The target was a ricin B lectin domain-containing protein from the fungus Mycena, possibly represented here by a single domain. Its site was a largely hydrophobic stretch of strands and loops beside a helix, faced by the two helices of a 70-residue minibinder. All structures were modeled, and every outcome is a computed prediction rather than a measurement.

Target sequence: MSVPCIPTGSFLLLDFLGRCLTVNITGGSVFSPVIAAQCTTLPQQTWSLQPVNHGAILVSGLSQGAGETVLLAEGSNEQAITSGNTGFGFNITCLPVGAHSVTLVDNLIGTEITLTSSQEGQSETAQVIFEPLNGSFEQIWTIVDLD

Starting binder: HLLSEKEYNEANEKARKELKEIKESIEEDVKSGKISPEEGLELMIKALNEFADGFKERLKLFIAYKKANQ

Structure prediction before any mutation:
Amino acid sequence: MSVPCIPTGSFLLLDFLGRCLTVNITGGSVFSPVIAAQCTTLPQQTWSLQPVNHGAILVSGLSQGAGETVLLAEGSNEQAITSGNTGFGFNITCLPVGAHSVTLVDNLIGTEITLTSSQEGQSETAQVIFEPLNGSFEQIWTIVDLD
Amino acid sequence: HLLSEKEYNEANEKARKELKEIKESIEEDVKSGKISPEEGLELMIKALNEFADGFKERLKLFIAYKKANQ
């Protein structure tokens, strides 16, 4: 039996060091940073897909009613953040042996950018940014379905 | 055997340490030329899939523990 490449429900996204893609809800910002942090099962680390013409919007488990919280790419080498109601289509590409990359499929002129984690620093959390595809371990993500 | 929150956190921490050691070994082998960058990427992806499988299993045991002890 083959395992589906693309999740059909809620899932976690694990980075190359086993940390989870997380909406950082601390602070008073209009747009929340998206970071890599120790995995839990809280809504801040839960994602789902909303299909669009070219790819899918990544919808955070923090979404409530008509107010969705979605992954947003502002540009190359910019921190990943969330938006309240505006989403870009992301392409989740199956890598060999079931790993994934998460790439913005449109809306950026001439540049494909990829969800990129960072090395372990002093903090247990790490910055997540969008960078051009570069083949690094930081751009490998693994999906854990939440059945 | 179900996993309490403490056991879950400790097992995950151990697994993350092991994953980091594997990553560092792969990086060292690529830098020294023992393996190609492409071989290193394949090994890293395999390690991550094994980590994710283990993580999913530990998560299931922890969720079941919470339900049994709510």

Edits always refer to the binder. The starting design served as the best design so far until a variant surpassed it.

## Trial 1: Positions 51 and 59

Phe51→Ile and Leu59→Trp came out far behind in the prediction. On helix 2, Phe51 had rested against target Leu14 and Gly18, whereas the shorter isoleucine found no stable partner. Trp59 kept target Thr41 and added Leu146, apparently too little compensation.

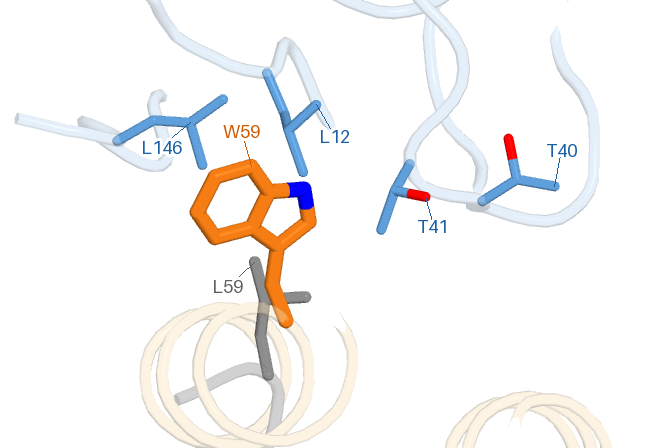
Leu59→Trp near target Thr41 and Leu146, with the old side chain gray, the new one orange and target residues blue. In every panel, a dashed line is a polar contact in that particular model; some don't hold up in repeat predictions, and the text doesn't count them.

## Trial 2: Positions 40 and 41

Gly40→Asp with Leu41→Ile was expected to reduce affinity. Ile41 retained the leucine's contacts with target Phe137 and Ile140. Asp40 pressed against Phe137, which glycine had only grazed, and a carboxylate beside that nonpolar ring may have been costly.

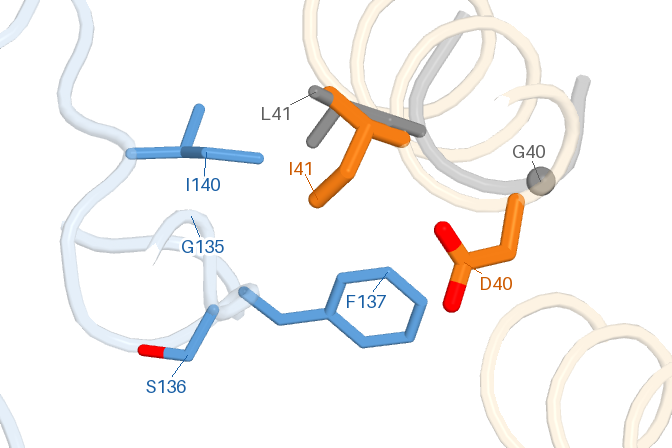
Leu41→Ile and Gly40→Asp near target Phe137 and Ile140.

## Trial 3: Positions 16, 27, 44 and 55

Arg16→Asn, Glu27→Asp, Met44→Phe and Phe55→Tyr together fell behind in the prediction. On helix 1, Asn16 gave up arginine's salt bridge to target Glu120 and hydrogen bond to the Leu17 backbone, while Asp27 scarcely reached target Phe137. Phe44 gained target Phe16, but Tyr55 lost target Leu14. No single cause could be separated out.

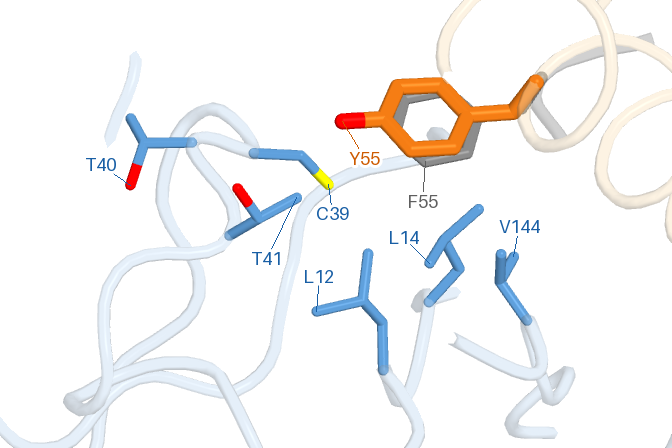
Phe55→Tyr near target Leu12, Leu14, Cys39 and Val144.

## Trial 4: Positions 49 and 52

Asn49→His and Ala52→Arg left predicted affinity about unchanged, and were not kept. His49 leaned on target Val97 but lacked asparagine's hydrogen bond to its backbone. Arg52 added a hydrogen bond to target Thr142, so loss and gain may have canceled.

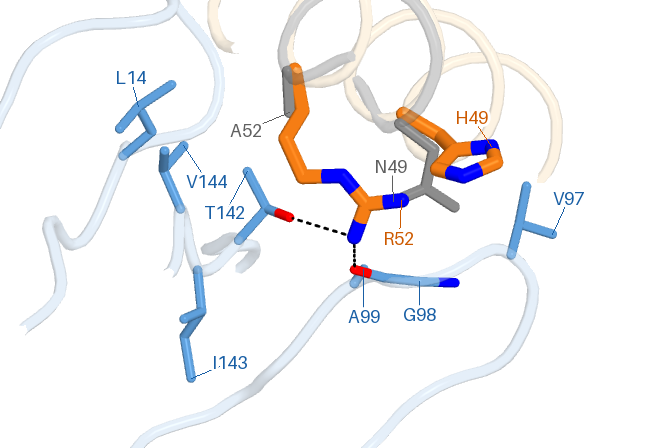
Ala52→Arg and Asn49→His near target Val97 and Thr142.

## Trial 5: Positions 16 and 48

With Arg16→Lys and Leu48→Val, a large drop in affinity was expected. Lys16 paired with target Glu124 instead of Glu120, and binder Lys20 also lost its bridge to Glu120. Val48 still met target Phe16 and Ile140 and added Phe137, but a small, β-branched residue may have filled the space poorly and weakened its helix.

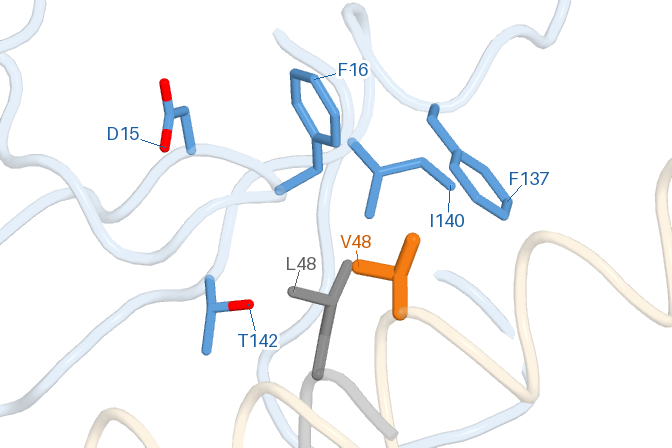
Leu48→Val near target Phe16, Phe137 and Ile140.

## Trial 6: Positions 16 and 48

Arg16→Tyr with Leu48→Phe came out about level in the prediction, and the starting design stayed. The binder adopted a different pose. Tyr16 traded polar links for packing against target Phe16, Leu17 and Phe137, while Phe48 lay against target Phe137 and Ile140. This nonpolar surface seemed able to accept aromatic rings in another arrangement.

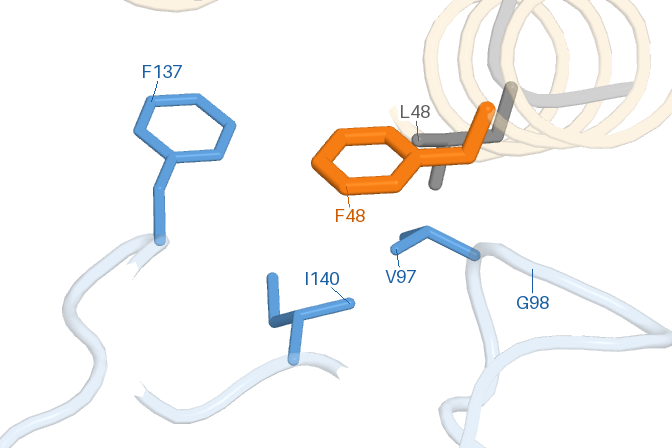
Leu48→Phe near target Phe137 and Ile140, with the old binder laid onto the new pose.

## Trial 7: Positions 27 and 40

The prediction placed Glu27→Leu and Gly40→Ala behind the best design so far. Glu27 had lain against target Phe137, but neither new side chain held a contact. The pose shifted, pulling binder Leu19 off target Leu17 and binder Lys23 off target Phe16. Added hydrophobicity thus did not become packing at either edited position.

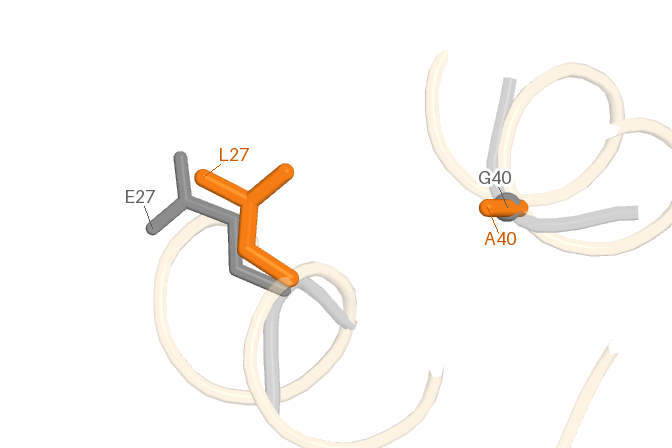
Glu27→Leu and Gly40→Ala, with the old binder laid onto the new pose and no target residue close enough to draw.

## Trial 8: Positions 16, 26, 44 and 49

Arg16→Met, Ile26→Met, Met44→Gln and Asn49→Gln were expected to reduce affinity sharply. Met16 could not replace arginine's polar bonds, and Gln49 hydrogen-bonded to target Ser101 instead of the Val97 backbone. Target Phe137 lost its contact with position 26 and faced a polar amide at 44, plausibly leaving the ring less well buried.

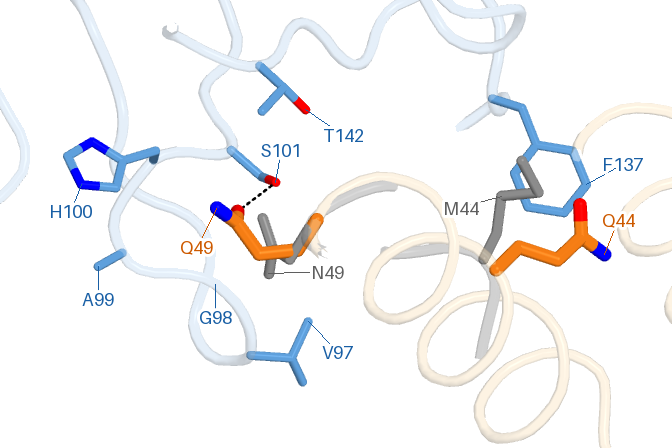
Asn49→Gln and Met44→Gln near target Val97, Ser101 and Phe137.

## Trial 9: Positions 26, 49, 51 and 55

The combination of Ile26→Lys, Asn49→Ile, Phe51→Ile and Phe55→Ile finished far behind in the prediction. Lys26 left target Phe137, Ile49 could offer no side-chain hydrogen bond, and Ile51 again lacked a partner. Ile55 touched target Leu14 and Gly18 but abandoned Leu12, Cys39 and Val144. Isoleucine apparently could not cover the surface that the rings had spanned.

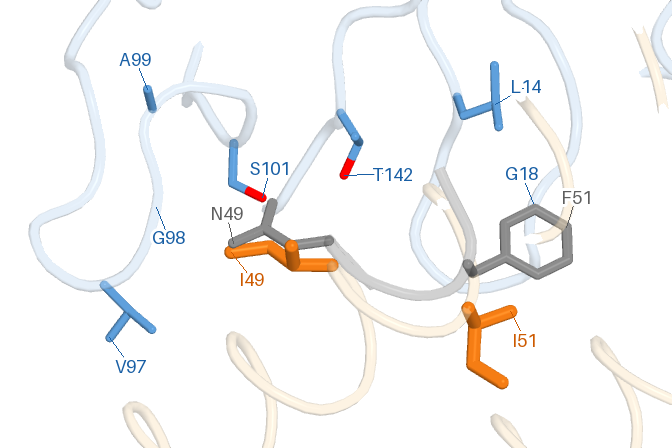
Asn49→Ile and Phe51→Ile near target Leu14, Gly18, Val97 and Gly98.

## Trial 10: Positions 36 and 41

Ser36→Thr and Leu41→Tyr came out ahead in the prediction, and this variant became the best design so far. Position 36, in the binder's loop, had no lasting target contact before or after. Tyr41 preserved the packing against target Phe137 and Ile140 and extended it to Gly135, while binder Asn49 gained a hydrogen bond to the target His100 backbone. The broader ring was the likelier contributor, although it was not tested alone.

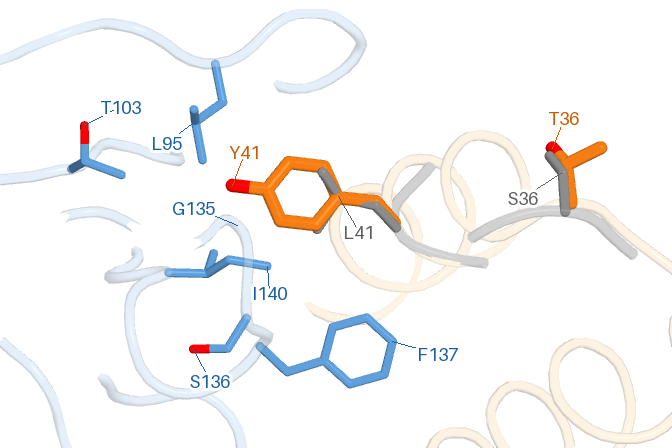
Leu41→Tyr and Ser36→Thr near target Gly135, Phe137 and Ile140.

## Trial 11: Positions 16 and 52

Arg16→Gly with Ala52→Pro was expected to reduce affinity greatly. The binder could not be placed reliably, so its new contacts were unknown. Glycine removed the side chain that had bridged to target Glu120, and both glycine and proline tend to destabilize helices.

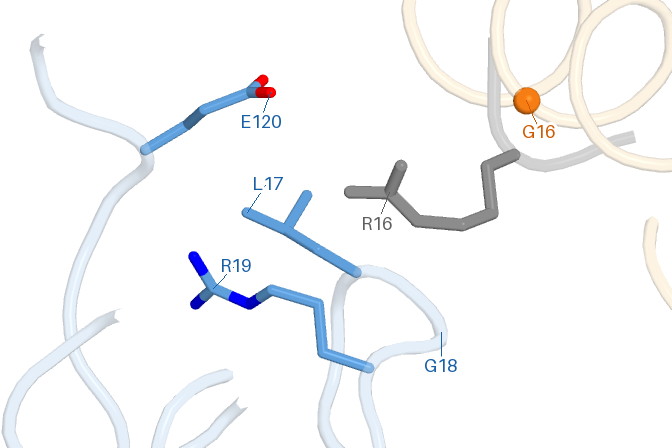
Arg16→Gly near target Leu17, Arg19 and Glu120, with the variant laid onto the earlier design's pose.

## Trial 12: Positions 16, 42, 44 and 45

Arg16→Glu, Glu42→Tyr, Met44→Leu and Ile45→Gln trailed the best design so far in the prediction. Tyr42 stayed on target Val97, and Leu44 added target Phe16 and Ile140. However, Glu16 forfeited arginine's interactions, and Gln45 put a polar group among target Leu95, Val97 and Ile140, which may have offset the extra packing.

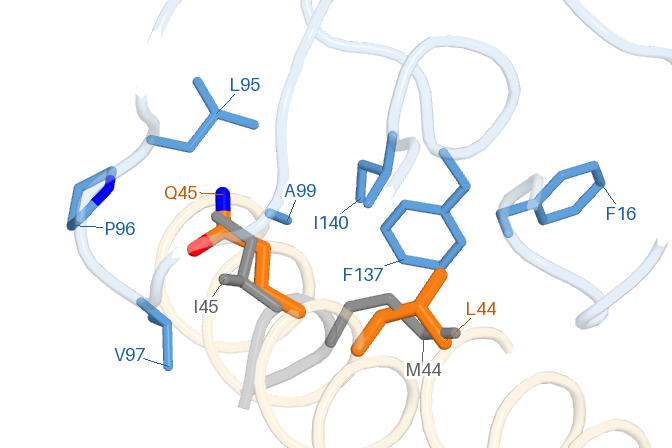
Ile45→Gln and Met44→Leu near target Phe16, Leu95, Val97, Phe137 and Ile140.

## Trial 13: Positions 48 and 55

Leu48→Glu and Phe55→His came out far behind in the prediction, and no dependable pose emerged. Leu48 had covered target Phe16 and Ile140, and Phe55 had covered target Leu12, Leu14, Cys39 and Val144. Burying charged or polar groups on these patches would probably have stripped them of water without supplying new partners.

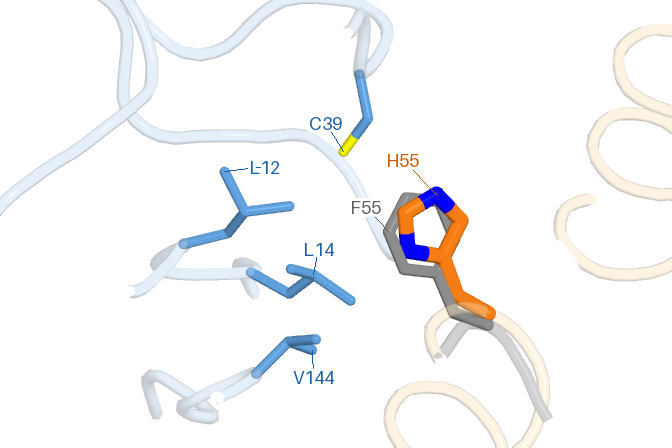
Phe55→His near target Leu12, Leu14, Cys39 and Val144, with the variant laid onto the earlier design's pose.

## Trial 14: Positions 41 and 48

For Tyr41→Trp with Leu48→Asp, the expected loss of affinity was large. Trp41 held target Phe137 and Ile140 but lost Gly135. Asp48 only brushed the leucine's former partners, target Phe16 and Ile140, again suggesting that an acid did not suit this hydrophobic spot.

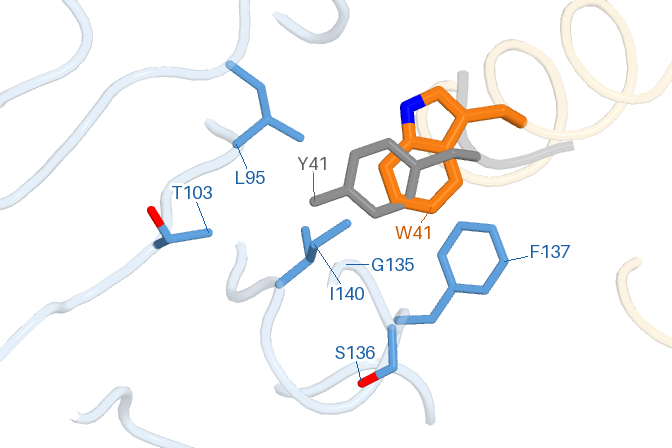
Tyr41→Trp near target Gly135, Phe137 and Ile140.

## Trial 15: Positions 23 and 49

Lys23→Arg and Asn49→Asp were expected to reduce affinity. Arg23 kept lysine's contacts with target Phe16, Leu17 and Phe137, and Asp49 added a hydrogen bond to the target Ala99 backbone. Binder Arg16 lost its polar links, but the contacts did not clearly explain the result.

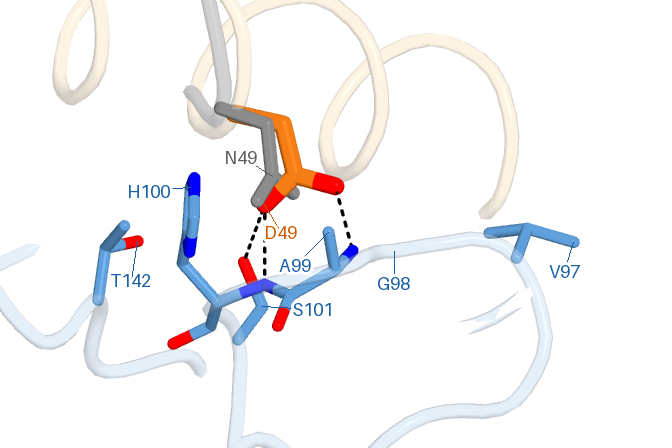
Asn49→Asp near target Ala99, His100 and Ser101.

## Trial 16: Positions 9, 12, 45 and 62

Asn9→Tyr, Asn12→Asp, Ile45→Leu and Phe62→Trp were expected to enhance affinity, and all were carried forward. Neither asparagine had engaged the target steadily; now Tyr9 lay against target Gln38 and Thr40, and Asp12 hydrogen-bonded to Gln38. Trp62 added target Thr40 to its contact with Thr41, and Leu45 exchanged target Leu95 for Pro96. Binder Tyr8 also gained a hydrogen bond to the target Cys39 backbone. The wider hold on this loop probably outweighed the loss of binder Arg16's polar links, though no edit was isolated.

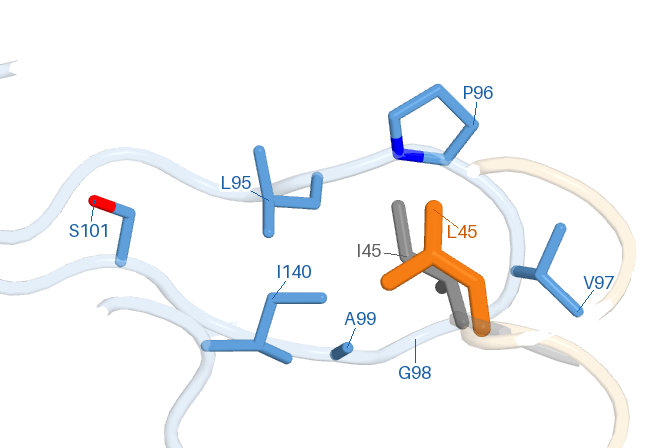
Ile45→Leu near target Leu95, Pro96, Val97 and Ile140.

## Trial 17: Positions 13, 20, 41 and 48

Glu13→Tyr, Lys20→Tyr, Tyr41→Asp and Leu48→Ile dropped far behind in the prediction. In a different pose, Tyr13 met target Met1, Tyr20 lost target Leu17, and Ile48 moved to target Leu12. Asp41 kept none of the tyrosine's contacts, consistent with an acid being a poor partner for target Phe137 and Ile140.

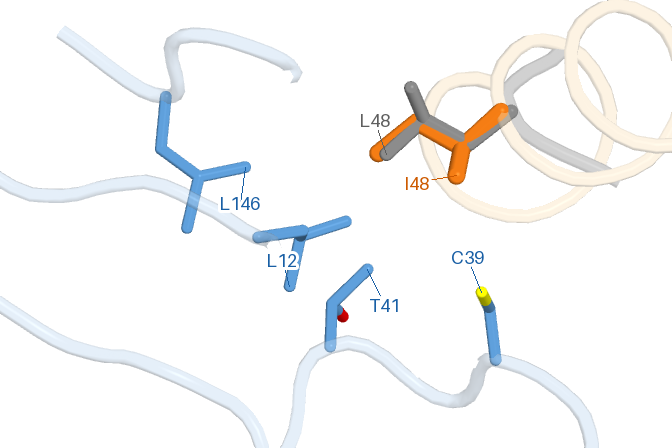
Leu48→Ile near target Leu12, Cys39, Thr41 and Leu146, with the old binder laid onto the new pose.

## The final design

The best design overall came from trial 16. It carried Asn9→Tyr, Asn12→Asp, Ser36→Thr, Leu41→Tyr, Ile45→Leu and Phe62→Trp, and came out far ahead of the start in the prediction, with a confidently modeled interface.

Final binder: HLLSEKEYYEADEKARKELKEIKESIEEDVKSGKITPEEGYELMLKALNEFADGFKERLKLWIAYKKANQ

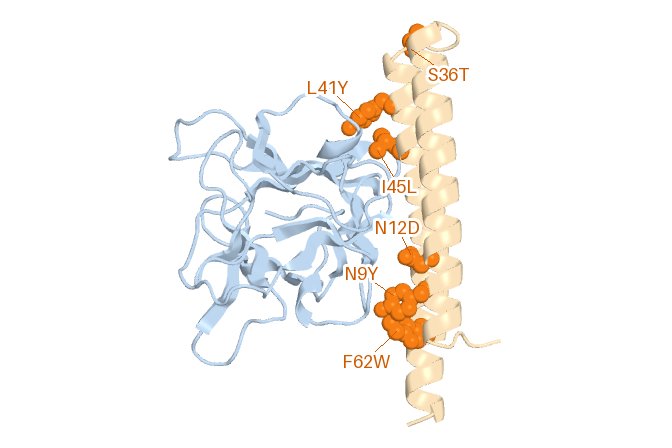
The final complex, with the target pale blue, the binder pale orange and side chains that differ from the start as orange spheres.

## What the target wants

The predictions favored broad nonpolar coverage by helix 2, although edits always came in groups. Binder Tyr41, Met44, Leu45 and Leu48 covered the target surface around Phe16, Val97, Phe137 and Ile140, supported by Lys23, Ile26 and Glu27 on helix 1. Aromatic rings at binder positions 51 and 55 suited the strands around target Leu14.

At the more polar target loop from Gln38 to Thr41, the predictions favored aromatic packing from binder Tyr9 and Trp62, together with a hydrogen-bond acceptor at position 12. Binder Arg16 remained, but its salt bridge appeared dispensable.

Variants were disfavored when they carried acids at binder positions 40, 41 or 48, β-branched residues at 48, 51 or 55, glutamine at 44 or 45, or helix-breaking replacements at 16 and 52.